# A nanobody against a BadM/Rrf2 family regulator

The starting design was a 120-residue nanobody, set against helices and a stretch of strand on a BadM/Rrf2 family transcriptional regulator from Sphingomonadales. All structures and outcomes here were computed, and none was checked by experiment.

Target sequence: MRLSNLTDYAVVVLRQVVHHGAGAKCLTTLTMAEKTGLPLPTVQKLMGRLAAAHLLTSLRGMGGGFTLARPAEEITLADVVEAIEGPIAMSSCDNKESLCKFSAECGMRPRWPEVNRTVKNALESISLKSLAGAS

Starting nanobody: EVQLAESGGGLVEPGGSLRLSCAASGRLADDYGMGWGRQAPGKQRELVATITTYGRTHYVDSVKGRFTISRDNAKNTVYLQMNSLKPEDTAVYYCNAGWLDESGRIEDSWGQGTQVTVSS

In silico complex, binder last:
């Protein structure tokens, strides 16, 4: 599995949301672009995927402000990776067009779903709270 | 504007099951999340189950293992299968949708709610 730069940027954005907290000014797409140094279109793309994944929600009456949709300890790295990259899969060997040409001899075809689940579970053990360095 | 229509609420005995459904219509973004919240008497509304367009789910601890969320993207419809219902599950259940609109604002839309009552 190979993560894009957008996943790294999504983590940076979410860490800023955690650190912003109950500050005096609302956190907006524009202020996020300023804080991160990312282009505004990139920030909008990230925010859209994060909102559609129920990781960010609007602040009513704040002119487009954002906050976490749930507590940082309930958001995992798996949530972020899948919001940006789509469903986690380590290999295509578990389909009929697999690169594993020796699947009958290999014995790994029935094992790839288990490997994918193990990787996903490891990512689910890492919370956004720990990534934000609250500890 | 997005409209959400819930159905499937009712009265059920403890240990019983209900299946809620919610159809979304109107100006839907290409990528939007759906979910279910609930509001018990005297309490704040809480989001209890969510599902993404690609099928990733999240549940609060109080419903894990008992509730199952699913969606049919072709029908813009989300379902909540509620099993092993308890009196503390009594609430108005609201359908939710969330997305980023064309102006760069995050929008949350909630339905009118459907009553679920668990009592003997």
């Amino acid at each position: 599995m190979r993560l894009s730069n957008l996943t790294d940027y999504a983590v940076v954005v979410l860490r800023q949301v955690v650190h912003h907290g109950a500050g005096a000014k609302c956190l907006t797409t524009l202020t996020m672009a300023e804080k991160t140094g990312l282009p505004l279109p990139t920030v909008q793309k990230l925010m859209g995927r994060l909102a559609a994944a129920h990781l960010l929600t609007s602040l009513r009456g704040m002119g487009g402000g954002f906050t976490l949709a749930r507590p940082a300890e309930e958001i995992t790295l798996a949530d972020v990776v899948e919001a940006i990259e789509g469903p986690i899969a380590m290999s295509s060997c578990d389909n009929k067009e697999s690169l594993c040409k020796f699947s009958a001899e290999c014995g790994m075809r029935p094992r790839w779903p288990e490997v994918n689940r193990t990787v996903k579970n490891a990512l689910e053990s890492i919370s956004l709270k720990s990534l934000a360095g609250a500890s | 504007e997005v409209q959400l229509a819930e159905s499937g609420g009712g009265l059920v005995e403890p240990g019983g099951s209900l299946r809620l459904s919610c159809a979304a219509s109107g100006r839907l973004a290409d990528d939007y999340g759906m979910g279910w919240g609930r509001q018990a008497p005297g309490k704040q509304r809480e989001l209890v189950a969510t599902i993404t367009t690609y099928g990733r789910t999240h549940y609060v601890d109080s419903v894990k293992g008992r509730f199952t969320i699913s969606r049919d993207n072709a029908k813009n419809t989300v379902y909540l299968q509620m099993n092993s219902l308890k009196p503390e599950d009594t609430a108005v259940y609201y359908c939710n949708a969330g997305w980023l609109d064309e102006s760069g604002r995050i929008e949350d839309s909630w339905g009118q709610g459907t009553q679920v009552t668990v009592s003997s």

Numbering is sequential along each chain and follows no antibody scheme. In CDR1, the backbones of Gly33 and Met34 hydrogen-bonded to target Ala52 and His54, respectively. In CDR2, Thr50 and Thr52 lay against target His54 and Ala53, while Arg56 formed salt bridges with target Asp79, Glu82 and Glu124. CDR3 rested Ile106 on target Ala51, Leu56, Thr57, Ser58 and Phe66.

A script chose the substitutions, applying each round's pair to the running best nanobody.

## Round 1

Thr50→Asp with Thr52→Trp pushed predicted binding sharply downward. The threonines had rested on target His54 and Ala53, and the variant could not be placed reliably. A buried charge or an oversized ring could have been responsible, but the two effects were not separable.

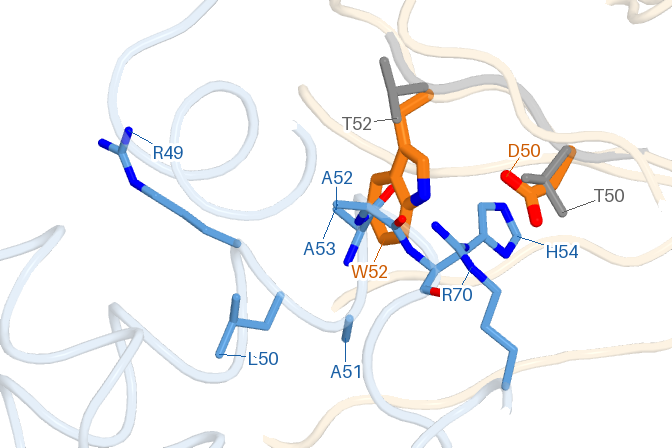
Thr50→Asp and Thr52→Trp overlaid on the earlier pose near target Ala53 and His54, with old side chains gray, new ones orange and target residues blue. Here and below, any dashes link polar atoms that lie close in one sampled model; the text counts only contacts that most of the models share.

## Round 2

Bearing Gly35→Ser and Thr52→Val, the nanobody was predicted to bind far less strongly. Gly35 had grazed target His54, Thr52 had leaned on target Ala53, and again no dependable pose emerged. Valine is about threonine's size, so I suspected the lost hydroxyl, or crowding by the new serine.

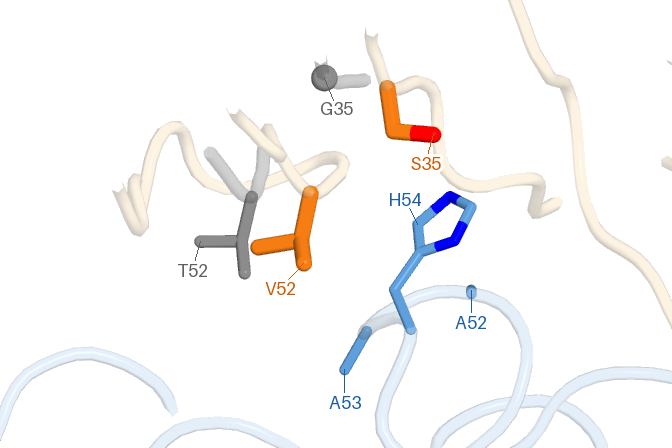
Gly35→Ser and Thr52→Val beside target Ala52, Ala53 and His54.

## Round 3

The change was Thr50→Leu with Arg56→His, and the modelled hold was much looser. Histidine lacks the reach and dependable charge with which arginine had engaged three target carboxylates, while leucine added bulk beside target His54. With no trustworthy pose, neither could be singled out. The starting design remained the running best.

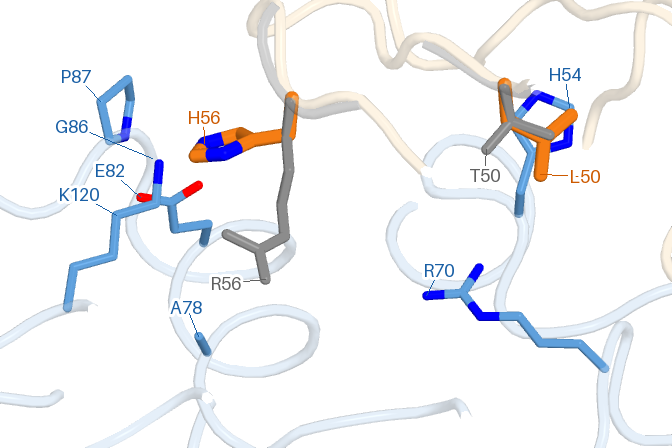
Thr50→Leu and Arg56→His overlaid on the earlier pose, with target His54, Arg70, Ala78 and Glu82.

## Round 4

With Thr52→Ser and Gly98→Ser, predicted engagement improved relative to the running best. Ser52 still lay against target Ala53. Gly98 had hardly reached the target, whereas Ser98 hydrogen-bonded to the backbone of target Ala51 and pressed on target His54. A small polar side chain plausibly filled a gap there, although Ser52 may have contributed.

Elsewhere, Asp31 traded contact with target Ala52 for a salt bridge to target Arg49, and Asp108 lost its hydrogen bond to target Thr57. Both serines were carried forward.

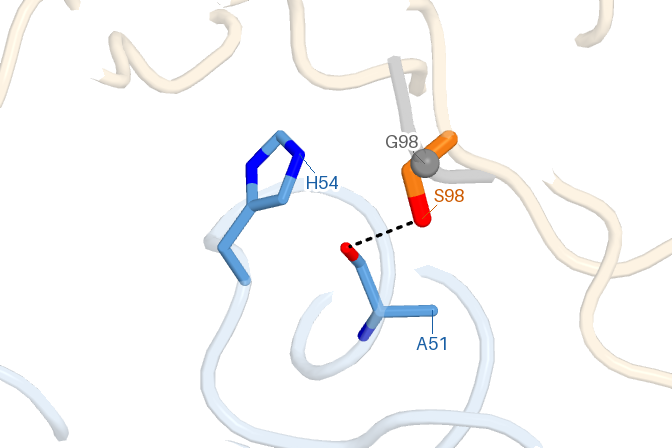
Gly98→Ser with target Ala51 and His54.

## Round 5

When His58→Leu and Trp99→Phe were introduced, the computed verdict was impaired binding. His58 had packed against target Arg70, which leucine only brushed. Either ring at position 99 merely skimmed target Ala51, so the loss at 58 seemed the likelier cause.

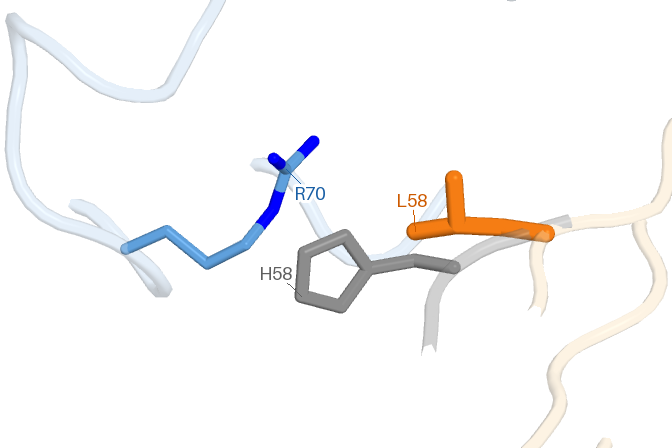
His58→Leu beside target Arg70.

## Round 6

Ser52→Gly and Tyr54→Val together nudged nothing in the nanobody's favor: predicted binding fell. Glycine gave up most of the contact with target Ala53. The tyrosine had covered target Ala83, Gly86 and Pro87, while valine reached only the proline, and Asp31 lost its salt bridge. Trimming both side chains probably left CDR2 underpacked.

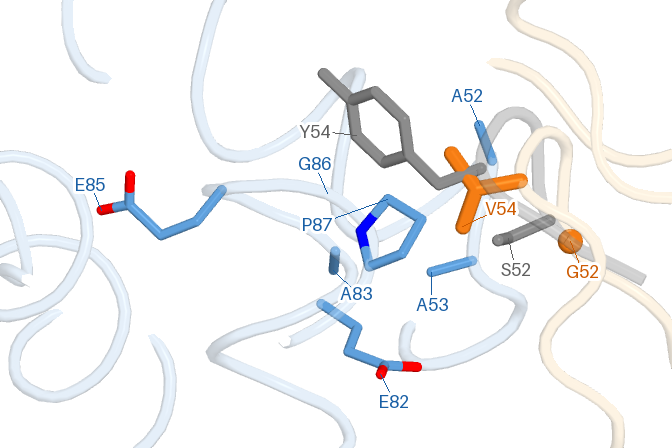
Ser52→Gly and Tyr54→Val with target Ala53, Ala83, Gly86 and Pro87.

## Round 7

Carrying Thr53→Ile and Ile106→Phe, the nanobody was expected to bind much less strongly. Position 53 lost its faint touch on target Ala52. Phe106 kept most of isoleucine's partners but missed target Phe66, and Tyr54 came off target Ala83. A flat ring may have fitted the hydrophobic patch less well than a branched chain, though these modest contact changes hardly explained so large a drop.

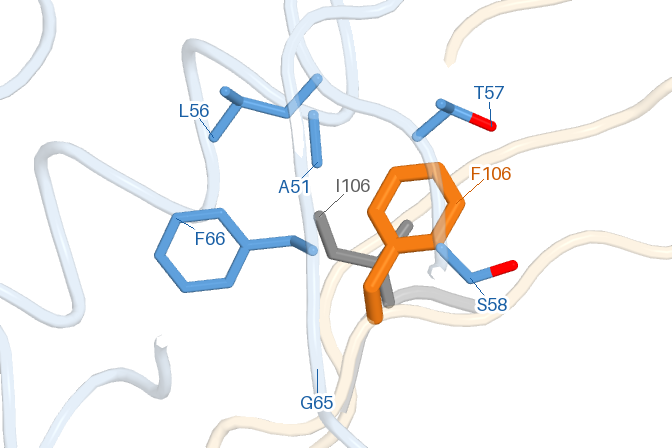
Ile106→Phe among target Ala51, Leu56, Thr57, Ser58 and Phe66.

## Round 8

Here the change was Met34→Leu with Asp108→Asn, and the predicted hold tightened. Position 34 stayed in marginal contact with target His54. Asn108 hydrogen-bonded to target Thr57, which the aspartate had by then scarcely reached. An amide can both donate and accept hydrogen bonds and costs less to desolvate than a carboxylate, which offered a reason without excluding a role for Leu34. Both substitutions were kept.

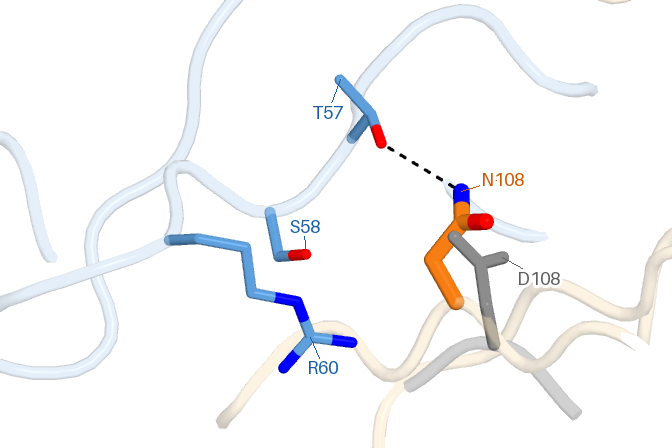
Asp108→Asn with target Thr57, Ser58 and Arg60.

## Round 9

His58→Tyr with Asn108→Glu reduced modelled engagement relative to the running best. Tyrosine still lay against target Arg70 but lacked the hydrogen bond that histidine now made to it. Glutamate, longer than asparagine and charged, lost the bond to target Thr57. Either missing bond could have mattered.

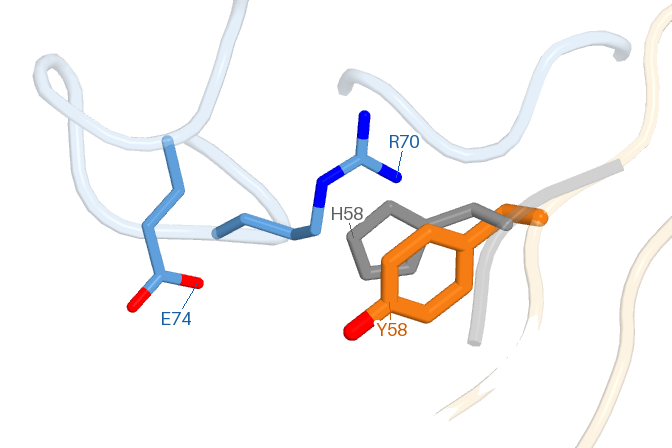
His58→Tyr near target Arg70 and Glu74.

## Round 10

Once Thr50→Leu and Thr53→Tyr went in, the prediction was weaker binding. Leu50 stayed against target His54, and Tyr53 made a backbone hydrogen bond with target Ala52. Target His54 gained bonds to the backbones of binder Leu34 and Ile51, but lost its bond to binder Asn96 and its packing with Ser98. I read that as an unfavorable rearrangement around the histidine, despite the added hydrogen bonds.

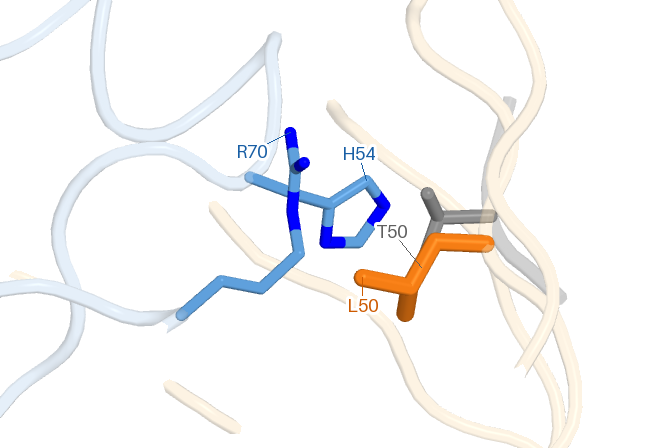
Thr50→Leu with target His54 and Arg70.

## Round 11

Trp99→Phe with Arg105→Asn moved predicted binding upward. Their own contacts explained little, since position 99 still skimmed target Ala51 and position 105 still sat on target Gly64. The neighboring Gly104, however, gained a backbone hydrogen bond to target Thr29, so the smaller side chains may have let CDR3 settle differently.

Both were carried forward. Phe99's presence in an improved design also strengthened the suspicion that Leu58 had caused the loss in round 5.

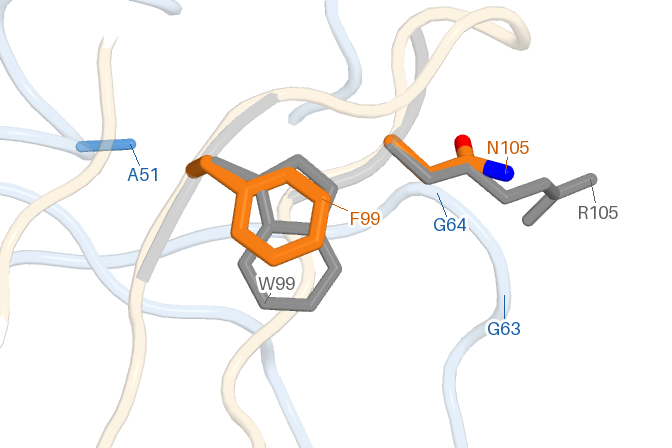
Trp99→Phe and Arg105→Asn with target Ala51, Gly63 and Gly64.

## Round 12

Bearing Asp31→Glu and His58→Tyr, the nanobody bound with about the same predicted strength. Either acid at 31 only grazed target Arg49 and Ala52. Tyr58 again lost the hydrogen bond to target Arg70, but this time found one to target Glu74, which may have compensated. The pair was not kept.

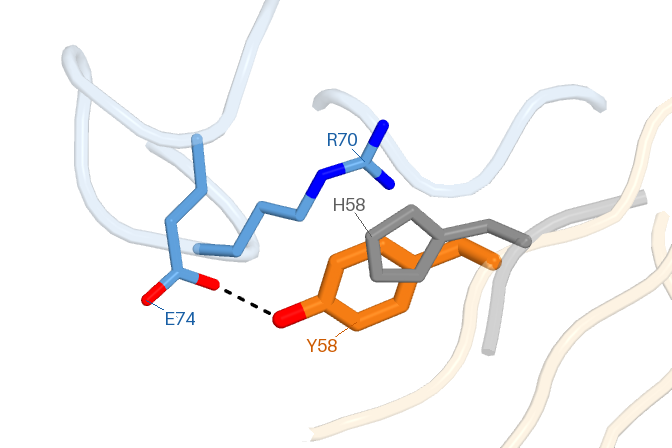
His58→Tyr alongside target Arg70 and Glu74.

## Round 13

The substitutions Leu34→Ala and Asn105→Gln left the modelled hold neither clearly tighter nor looser. Alanine brushed target His54 as leucine had, and glutamine took over asparagine's contact with target Gly64. Neither position seemed to need an exact length, and the running best stood.

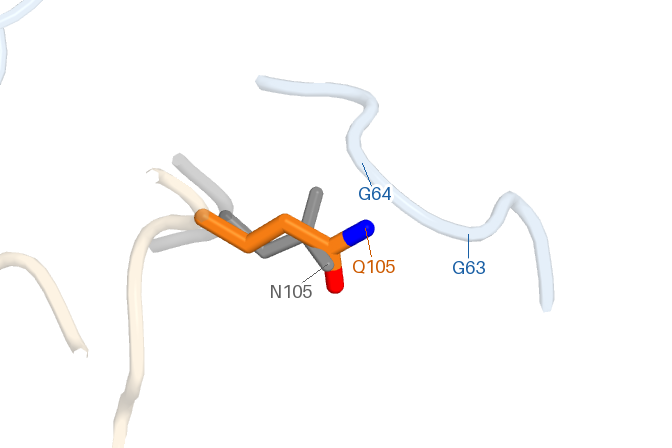
Asn105→Gln beside target Gly63 and Gly64.

## Round 14

With Gly35→Asn and Thr50→Ser, computed engagement fell far below the running best. Both positions stayed near target His54, but the nanobody shifted. Asn96 and Ser98 lost their contacts with that histidine, and Ile106 came away from target Met47. Since serine at 35 had also accompanied a large loss, there may have been little room for a side chain, though neither round isolated that position.

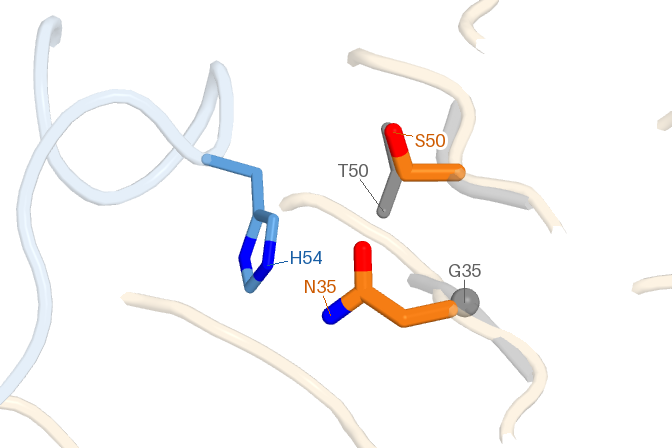
Gly35→Asn and Thr50→Ser around target His54.

## Round 15

When Asp31→Glu was paired with His58→Gln, the predicted verdict was impairment. Gln58 lay against target Arg70 but hydrogen-bonded to target Asp79 instead, and Gly33 lost its backbone bond to target Ala52. This variant differed from that of round 12 only at position 58, so glutamine served less well than tyrosine, perhaps because a ring packs better against arginine's flat guanidinium group.

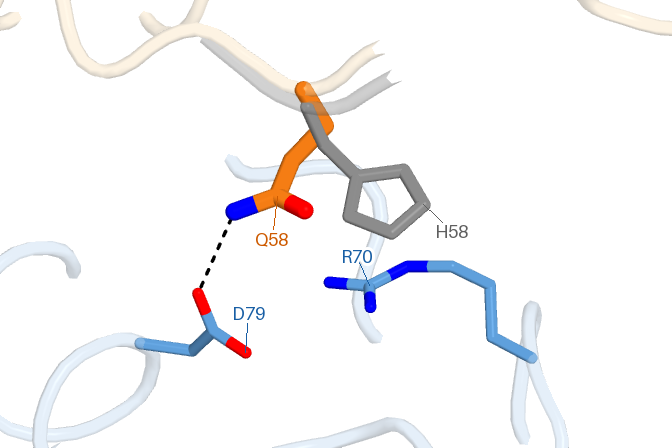
His58→Gln with target Arg70 and Asp79.

## Round 16

Basically, Arg56→Val with Ser98→Leu left predicted binding where it was. Valine gave up the salt bridges, escaped the like charge of target Lys120, and lay against target Glu82, Gly86 and Pro87. Leu98 exchanged serine's hydrogen bond for packing across target Ala51, His54 and Thr57.

Tyr54 gained a bond to the backbone of target Ile84, while Gly33 and Gly104 lost their backbone bonds. New packing may have offset the polar losses, or one substitution may have masked the other. Neither was kept.

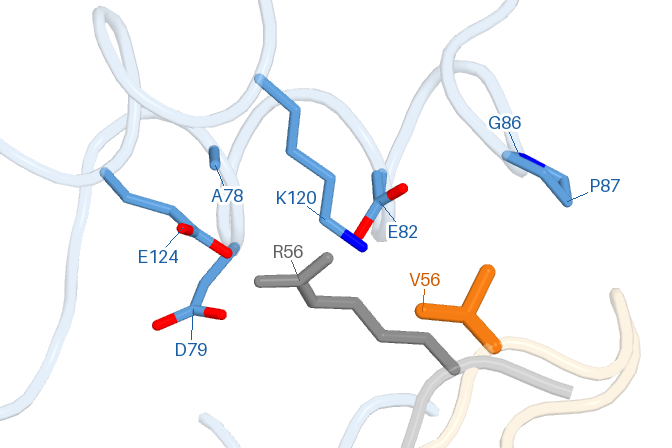
Arg56→Val among target Asp79, Glu82, Gly86, Pro87, Lys120 and Glu124.

## The final design and what the target wants

The overall best came from round 11 and carried Met34→Leu, Thr52→Ser, Gly98→Ser, Trp99→Phe, Arg105→Asn and Asp108→Asn. It was predicted to be far better than the start, with a confidently modelled interface.

Final nanobody: EVQLAESGGGLVEPGGSLRLSCAASGRLADDYGLGWGRQAPGKQRELVATISTYGRTHYVDSVKGRFTISRDNAKNTVYLQMNSLKPEDTAVYYCNASFLDESGNIENSWGQGTQVTVSS

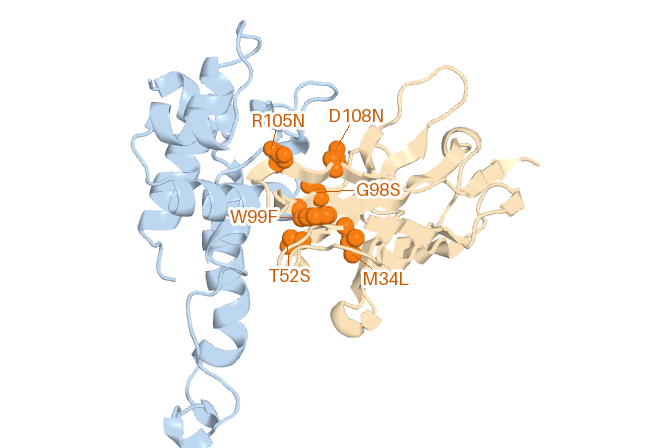
The final complex, with the target pale blue, the nanobody pale orange and side chains that differ from the start as orange spheres.

The predictions favored small polar side chains around target Ala51 to His54, supplied by binder Thr50, Ser52, Asn96 and Ser98. Alongside these, they favored aliphatic Leu100 on the target helix bearing Met47, Ile106 on the patch around target Leu56 and Phe66, and neutral Asn108 at target Thr57. Rings suited CDR2, with Tyr54 over target Gly86 and Pro87, and a hydrogen-bonding His58 against target Arg70. Arg56 met the target's acidic patch, although its salt bridges were dispensable in the variant with Val56 and Leu98.

Binder positions 31, 34 and 105 appeared tolerant. The predictions argued against replacing Gly35 or Thr50, putting a hydrophobic side chain at 52, enlarging 53, removing the rings at 54 or 58, or placing phenylalanine at 106. Each of those cautions came from paired substitutions, so the blame on any single residue remained an inference.